Scientist: The target is a DUF3297 family protein from Comamonas: MTQPTERPALPDHLSIDPRSPHFVAAVFEHDVGIRFNGQERQDVEEYCVSEGWVKVPAGKTLDRKGRPLLMKLKGTVEAYYR

The starting nanobody is: QVQLQESGGGLVQPGGSLRLSCAASGRTEGTINGSWFRQAPGKEREFVATAVVIGGLTFYADSVQGRFTVSRDNAKNTVYLQMNSLKPEDTAVYYCAILILKSDGTLRLYWGQGTQVTVSS

Predicted starting complex, target first:
């Protein structure tokens, strides 16, 4: 029996946070890579292609809810399946 | 490759307790979080709880807040869900999920096979 192998289109806005409205589990069931300004990044927690930004941890700093403090970096974003 | 095995499900009376375990094996380096989801027949899979590795933060769906506790044993690569004060509405297949950042930069979510929890009415 053939397993479903259909990959959803990568969304314009995606987050790794399962509580986020931008978390899409079906996307992460495939191997996802992120480029920012043409370079692979391994620390992207959220991106938006149309607005041109990624959010990455700002070192070990935590916000008031105990989550890593995120930096928004403006630039060219490409998400792709590996 | 990562395999997840849930255990601890079963039949329990309302008000009872169960403890679910999710053992991860294989290449688990780079685990970002471990989460529990559940799916009742005819309904969409819904978020239950997550334990974030860095920072140790836990999060819960409103419907389980105060009754369920998620925890993680890093040495055993195991995520737990302690379920207290169980209600018939908690009846579902419970799925463990682990989000991993692989060494090649890939983000990937792995699912377990699920374990049935039935709370008798």
């Amino acid at each position: 029996m053939t397993q479903p192998t259909e990959r959803p289109a990568l969304p314009d806005h995606l987050s790794i946070d399962p509580r986020s409205p931008h978390f899409v589990a079906a996307v992460f069931e495939h191997d996802v890579g992120i480029r920012f300004n043409g370079q692979e990044r391994q620390d992207v927690e959220e991106y938006c292609v149309s607005e041109g930004w990624v959010k990455v941890p700002a070192g070990k700093t935590l916000d008031r809810k105990g989550r890593p403090l995120l930096m928004k970096l403006k630039g060219t974003v490409e998400a792709y399946y590996r | 490759q990562v395999q997840l095995q849930e255990s601890g499900g079963g039949l329990v009376q309302p008000g009872g307790s169960l403890r679910l375990s999710c053992a991860a094996s294989g290449r688990t380096e780079g685990t970002i979080n471990g989460s529990w989801f559940r799916q009742a027949p005819g309904k969409e899979r819904e978020f239950v709880a997550t334990a974030v590795v860095i920072g140790g933060l836990t999060f819960y769906a409103d419907s389980v807040q105060g009754r369920f506790t998620v925890s993680r044993d890093n040495a055993k690569n195991t995520v737990y869900l302690q379920m207290n004060s169980l209600k018939p509405e908690d009846t579902a297949v419970y799925y463990c999920a682990i989000l991993i950042l692989k060494s090649d930069g890939t983000l990937r979510l792995y699912w377990g096979q699920g374990t049935q929890v039935t709370v008798s009415s």

Colleague: Nothing here is measured; every structure and outcome comes from a prediction model.

Scientist: Numbering straight along each chain, how does the I54R+G56N+S103E mutant fare against the starting design?

Colleague: Far better, by prediction, so it becomes the parent for further swaps. In CDR2, Ile54 has no lasting contact, whereas the longer Arg54 lies against target Pro57 and hydrogen-bonds to the backbone of target Gly59. In CDR3, Ser103 only grazes target Gln42, while Glu103 makes a backbone hydrogen bond with it. Binder Leu57 also picks up target Pro68. Neither Gly56 nor Asn56 engages the target, but the swaps arrive together, so none can take the credit.

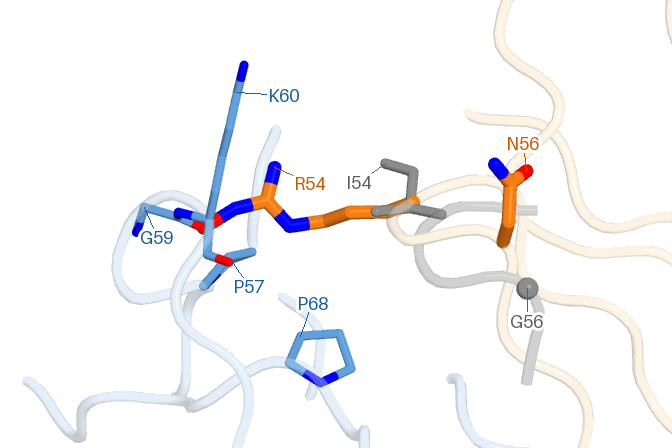
I54R and G56N near target Pro57, Gly59, Lys60 and Pro68, with old side chains gray, new ones orange and target residues blue. These views use one predicted model apiece and draw its polar contacts as dashes; the text follows the consensus of the predictions, so the two can differ.

Scientist: Would L109I make binding worse or better?

Colleague: Much worse, the model says. Leu109 in CDR3 rests on target Ala25 and Phe28. Ile109 keeps the backbone hydrogen bond and packing with Phe28 but trades Ala25 for target Glu29, while binder Phe37 gains contact with target Phe23. Isoleucine is just as hydrophobic but branches nearer the backbone, so shape probably matters on this helical patch.

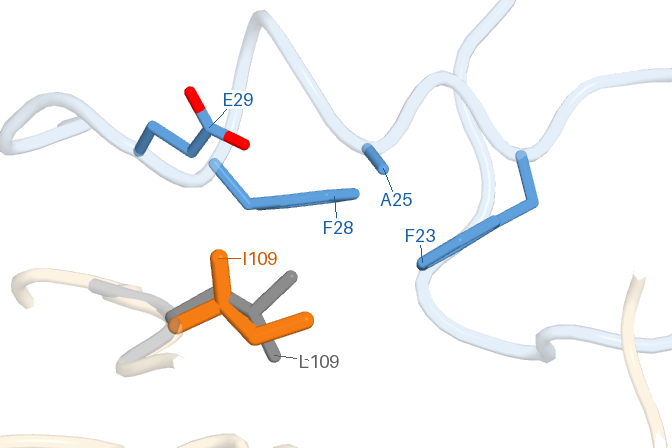
L109I beside target Ala25, Phe28 and Glu29.

Scientist: E103N+L107P: good idea or bad for binding?

Colleague: Bad; predicted binding drops sharply. Asn103 lets go of target Gln42, though binder Asp104 takes up a backbone bond there. Pro107 still touches target Ile16 and Phe28, but proline has no backbone NH, and Leu107's main-chain hydrogen bond to the target strand at Val32 disappears. That may contribute, but contacts elsewhere go too, including binder Arg54's with target Pro57.

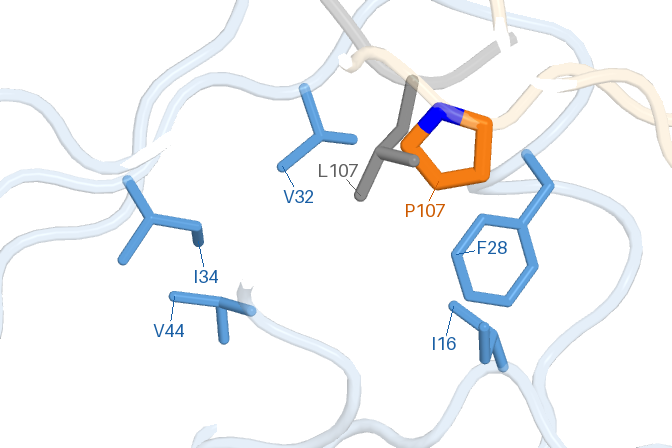
L107P among target Ile16, Phe28 and Val32.

Scientist: Say we put in L99G+R108Q. Gain, loss or no real change?

Colleague: A large predicted loss, and the model cannot place the binder reliably. In the parent's CDR3, Leu99 covers target Ile16 and Phe28. Arg108 lies along target Glu29, His30 and Asp31, hydrogen-bonding to the Glu29 backbone and forming a salt bridge with Asp31. Glycine removes a hydrophobic side chain and glutamine a charge; either could be responsible.

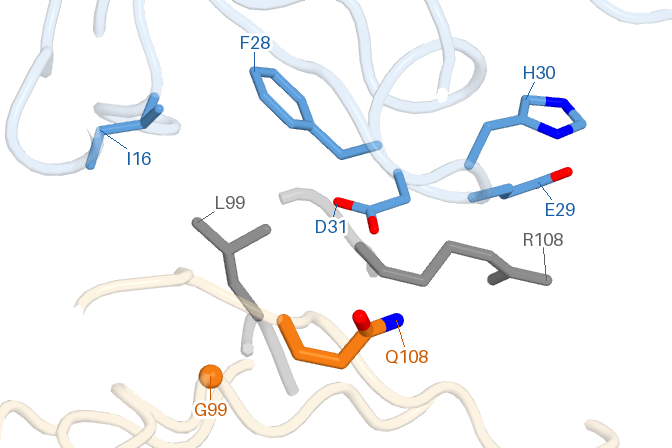
R108Q and L99G with target Ile16, Phe28, Glu29 and Asp31.

Scientist: If R54Q were the only difference from the parent, would binding stay the same?

Colleague: No, it is predicted to fall steeply, with no dependable pose. Glutamine can hydrogen-bond, but it is shorter than arginine and neutral. Since this swap stands alone, I infer that Arg54's reach toward target Pro57 and Gly59, its charge, or both matter.

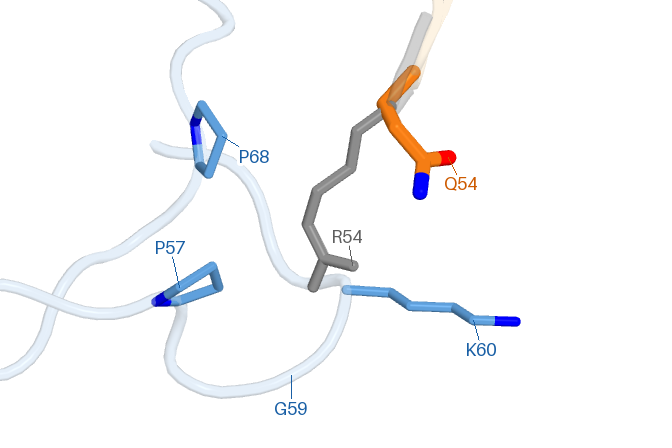
R54Q near target Pro57, Gly59 and Lys60.

Scientist: How does L99W+E103Q+R108Y compare with the parent?

Colleague: It is predicted to fare far worse, and its placement is uncertain. Tryptophan may be too bulky for Leu99's spot on target Ile16 and Phe28, and tyrosine cannot replace Arg108's salt bridge to target Asp31. Gln103 removes a charge at the position meeting target Gln42. Their effects can't be separated.

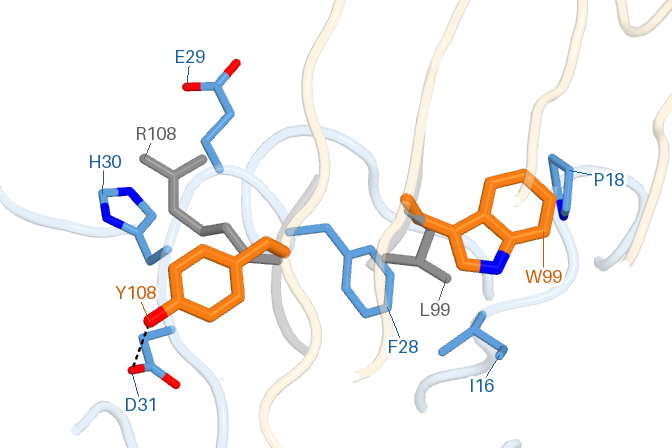
R108Y and L99W with target Ile16, Phe28, Glu29 and Asp31.

Scientist: Would R54A+L57P+E103S weaken binding or strengthen it?

Colleague: Weaken it, according to the prediction. Ala54 gives up arginine's hold on target Pro57 and Gly59, merely brushing target Gly66 and Pro68. Binder Leu57 spans the target loop from Gly66 to Pro68, whereas proline there keeps only Arg67. Ser103 loses the hydrogen bond to target Gln42. The interface thins at each changed position, which plausibly explains the decline.

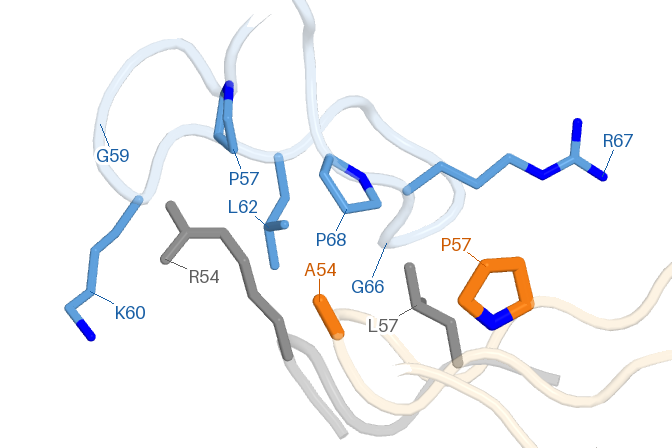
L57P and R54A near target Pro57, Gly66, Arg67 and Pro68.

Scientist: Is G105I+R108N a good idea or a bad one?

Colleague: A bad one: predicted binding falls a long way, and no convincing complex emerges. Gly105 in CDR3 skims target Val32, Gly33, Arg41, Gln42 and Arg82, so there may be little room for isoleucine. Asparagine, meanwhile, lacks the length and charge that Arg108 brings to target Asp31.

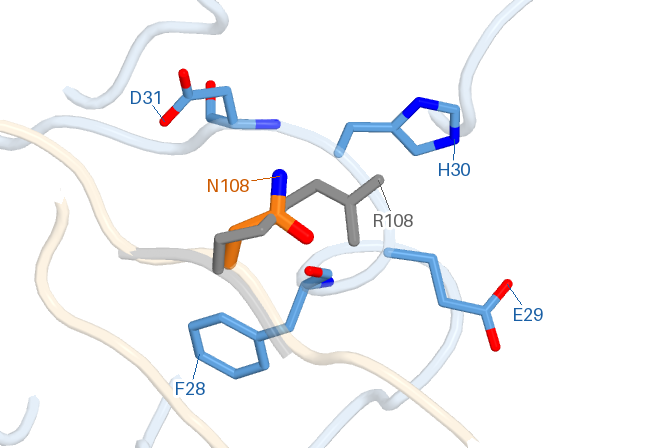
R108N beside target Glu29, His30 and Asp31.

Scientist: Suppose we introduce L99F+G105L. Gain, loss or neither?

Colleague: A heavy predicted loss, with the binding geometry unresolved. Both swaps add hydrophobic bulk, one where Leu99 already meets target Ile16 and Phe28, the other at Gly105's close approach to the target. Crowding is a reasonable guess, though I can't say at which site.

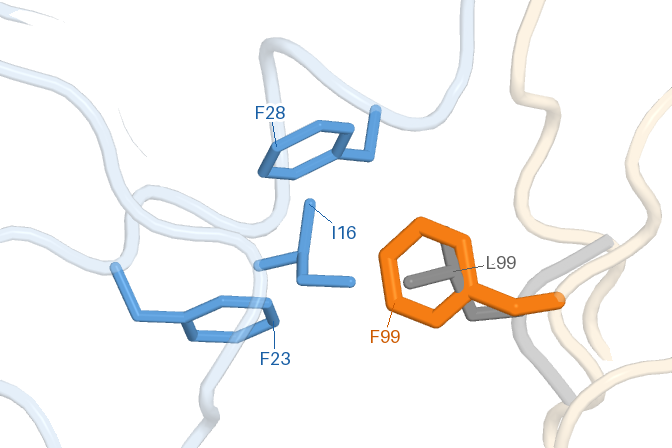
L99F near target Ile16, Phe23 and Phe28.

Scientist: Would binding hold with I32S+R54H+L109I?

Colleague: No, the model expects a steep decrease and finds no trustworthy pose. Serine shrinks the CDR1 side chain that touches target Ile16, and histidine lacks Arg54's reach. L109I is already very costly by itself, so this says little about the other two.

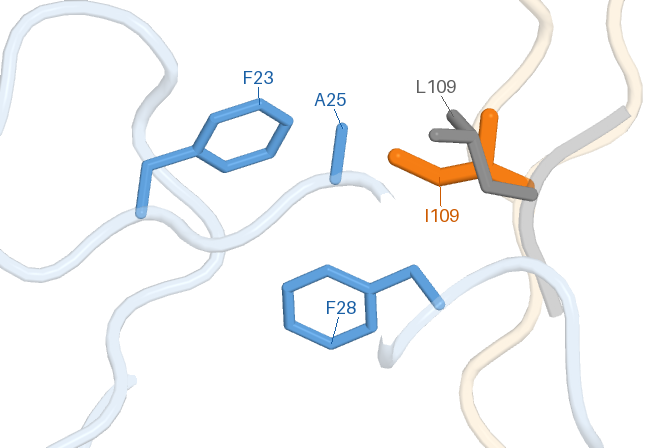
L109I with target Phe23, Ala25 and Phe28.

Scientist: How does F59I+R108E fare beside the parent?

Colleague: Far worse in the prediction, with no secure placement. Phe59 in CDR2 lies against target Arg19 and Arg67, and isoleucine lacks the flat aromatic face that suits arginines. Glu108 would put a negative charge next to target Glu29 and Asp31, probably turning attraction into repulsion.

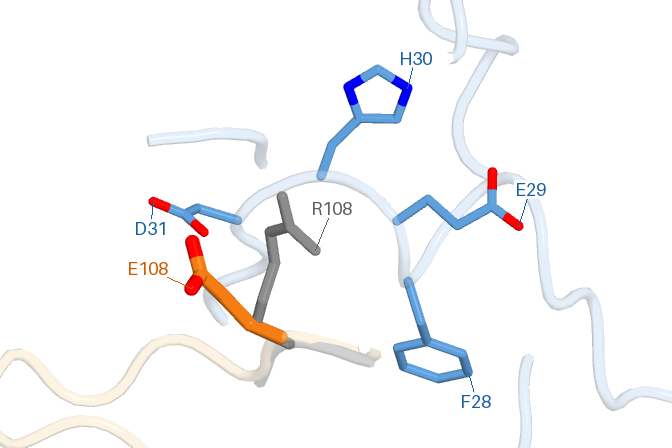
R108E, laid onto the earlier design's pose, beside target Glu29, His30 and Asp31.

Scientist: Would R54T+L109R make a worse binder or a better one?

Colleague: A much worse one, as modelled, and the pose is in doubt. Threonine is probably too short for Arg54's contacts with target Pro57 and Gly59. Arg109 would bring a charge onto the nonpolar surface of target Ala25 and Phe28, where leucine sits.

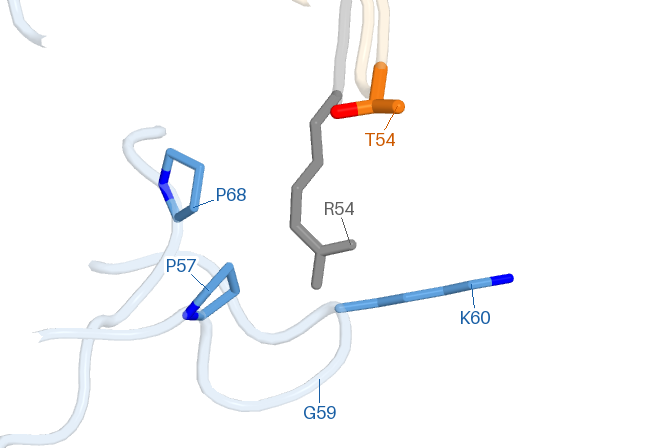
R54T, laid onto the earlier design's pose, near target Pro57 and Gly59.

Scientist: And I32A+L107D, good or bad for binding?

Colleague: Bad; expected affinity plunges, and the model settles on no clear arrangement. Binder Ile32 and Leu107 both touch target Ile16, and Leu107 also meets target Phe28. Alanine would cover less of that greasy patch, and burying aspartate there would likely cost its favorable contact with water.

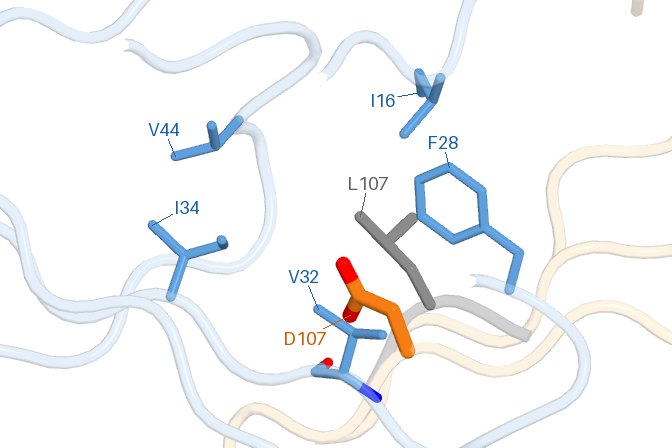
L107D among target Ile16, Phe28 and Val32.

Scientist: Say we make T50I+L99D+L107F. Does binding gain, lose or stay put?

Colleague: It loses heavily in the prediction, leaving no reliable contacts to read. In the parent, Thr50 of CDR2 rests on target Pro18, and isoleucine would enlarge it. Asp99 would bring charge, and Phe107 a bigger ring, to where leucines cover target Ile16 and Phe28. Any of these might spoil the fit.

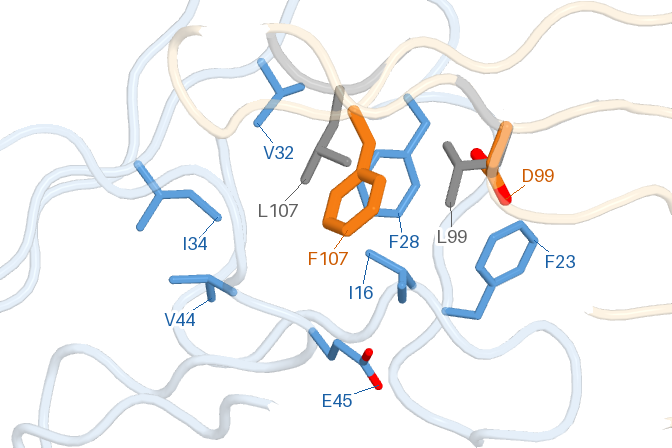
L107F and L99D, laid onto the earlier design's pose, near target Ile16 and Phe28.

Scientist: With S35R+E103P+D104N as the only changes, would binding be the same?

Colleague: No, it is computed to drop greatly, and the binder's position becomes uncertain. Ser35 in CDR1 just grazes target Pro18, so arginine may not fit. Proline could distort the backbone where Glu103 bonds to target Gln42. Asn104 removes a negative charge where Asp104 makes a backbone hydrogen bond with target Arg82.

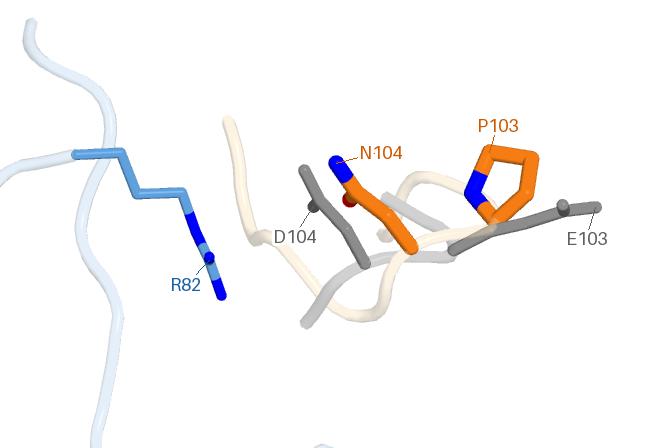
D104N and E103P, laid onto the earlier design's pose, near target Arg82.

Scientist: How does the T106S mutant compare?

Colleague: It is predicted to fare better, and becomes the parent. Thr106 in CDR3 touches target Asp31 and Arg82 and hydrogen-bonds to the latter; Ser106 keeps only Asp31. Binder Lys102 gains packing on Asp31, but binder Asp104 comes close to that like charge. The hydrogen bonds to target Gly59 and Gln42 go, as does binder Ile32's contact with target Ile16. These contacts don't explain the improvement.

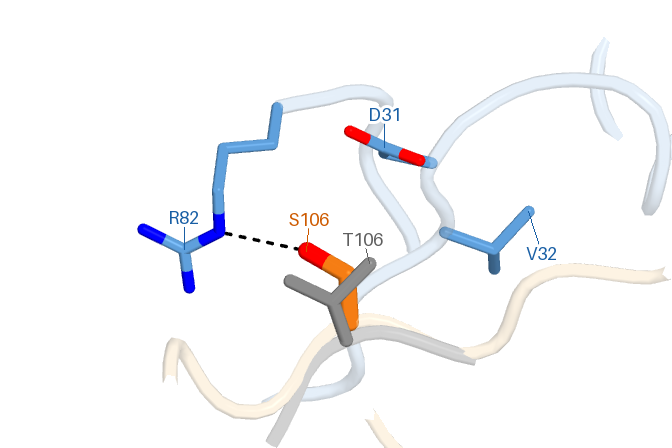
T106S beside target Asp31, Val32 and Arg82.

Scientist: Would R54H+R108K help binding or hurt it?

Colleague: Hurt it badly, the model predicts, with no credible pose. In this parent, Arg54 forms a salt bridge with target Glu45 and lies against target Pro57 and Pro68; the shorter, mostly neutral histidine is a poor substitute. Lysine keeps Arg108's charge but lacks its broad hydrogen-bonding tip for target Glu29 and Asp31. Either swap could be to blame.

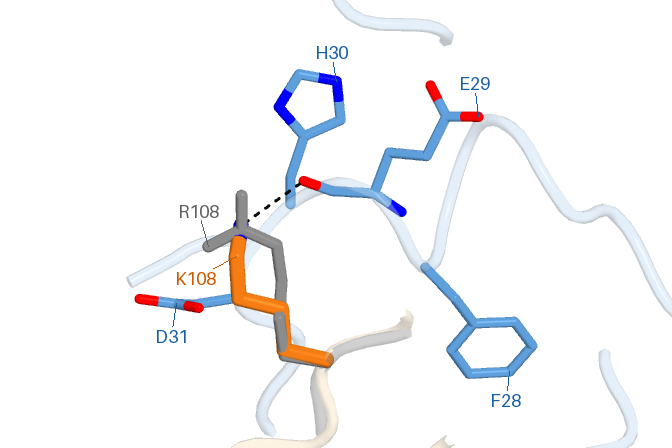
R108K beside target Glu29, His30 and Asp31.

Scientist: R108Y alone: good idea or bad?

Colleague: Bad; predicted binding falls sharply, again without a firm placement. This time the loss belongs to position 108 alone. Tyrosine offers bulk and a hydroxyl but no positive charge, which suggests that Arg108's salt bridge to target Asp31 and its fit along target Glu29 and His30 are important.

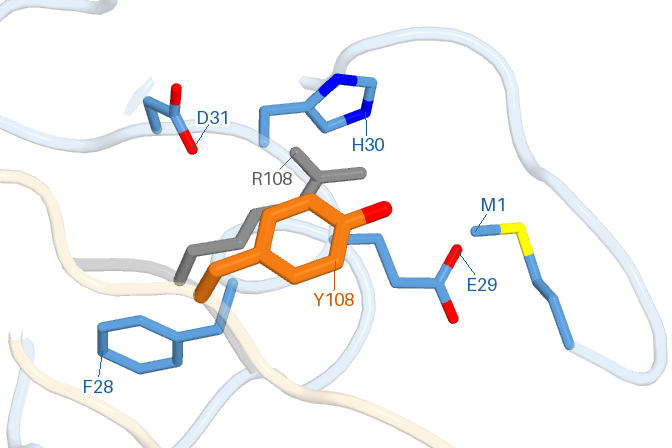
R108Y beside target Glu29, His30 and Asp31.

Scientist: Say we add G34S+S106V. Gain, loss or no real change?

Colleague: A predicted gain, and both swaps are kept. Ser106 touches only target Asp31, while Val106 also reaches target Val32 and Arg82. Binder Lys102 loses its packing on Asp31, but binder Asp104 no longer sits close to that like charge. Neither Gly34 nor Ser34 in CDR1 holds a contact with the target. Valine's wider packing may help, though an indirect effect of Ser34 can't be excluded.

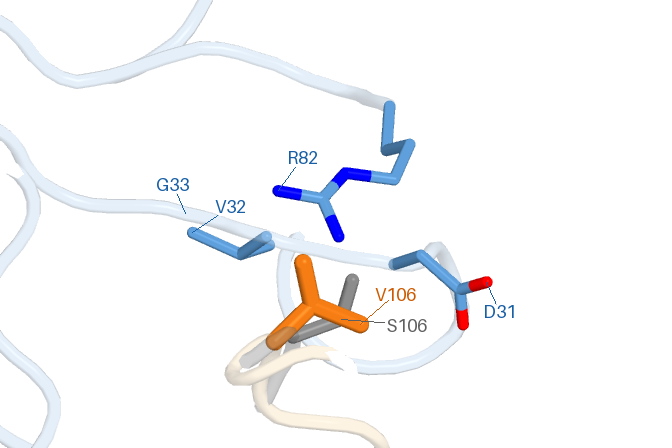
S106V among target Asp31, Val32, Gly33 and Arg82.

Scientist: Which design comes out best overall?

Colleague: That one, which carries G34S+I54R+G56N+S103E+T106V relative to the start. It is predicted to bind far better, with a confidently modelled interface.

Its sequence is: QVQLQESGGGLVQPGGSLRLSCAASGRTEGTINSSWFRQAPGKEREFVATAVVRGNLTFYADSVQGRFTVSRDNAKNTVYLQMNSLKPEDTAVYYCAILILKEDGVLRLYWGQGTQVTVSS

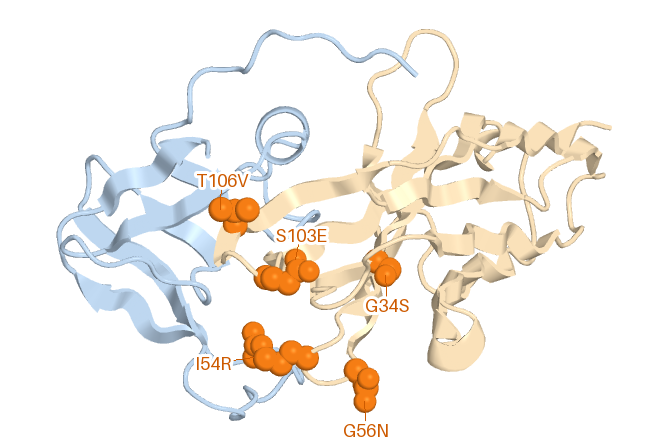
The whole final complex, with the target pale blue, the binder pale orange and side chains that differ from the start as orange spheres.

Scientist: So what does this target want from a binder?

Colleague: The predictions favor CDR3 leucines at 99, 107 and 109 over the hydrophobic patch around target Phe28, with backbone hydrogen bonds from Leu107 to target Val32 and from Leu109 to Phe28. They favor arginine at binder 108, by target Glu29 and Asp31, and at binder 54, by target Glu45, Pro57 and Pro68. Single swaps support Arg54, Arg108 and Leu109 most directly. At binder 106, serine beats threonine, and valine does better still when accompanied by Ser34.

Around that core, binder Lys102 pairs with target Asp31 and binder Asp104 with target Arg82. Binder Phe37, Phe47, Thr50 and Phe59 together cover target Pro18, Arg19, Phe23 and Arg67, while binder Leu57 meets target Pro68 and binder Trp111 meets target Ala25 and Glu29.

The predictions argue against replacing either arginine or reshaping Leu109, even to isoleucine. Less certainly, since those swaps come in combinations, they disfavor charge or aromatic bulk in place of the CDR3 leucines, proline at binder 107, and large side chains at binder Gly105.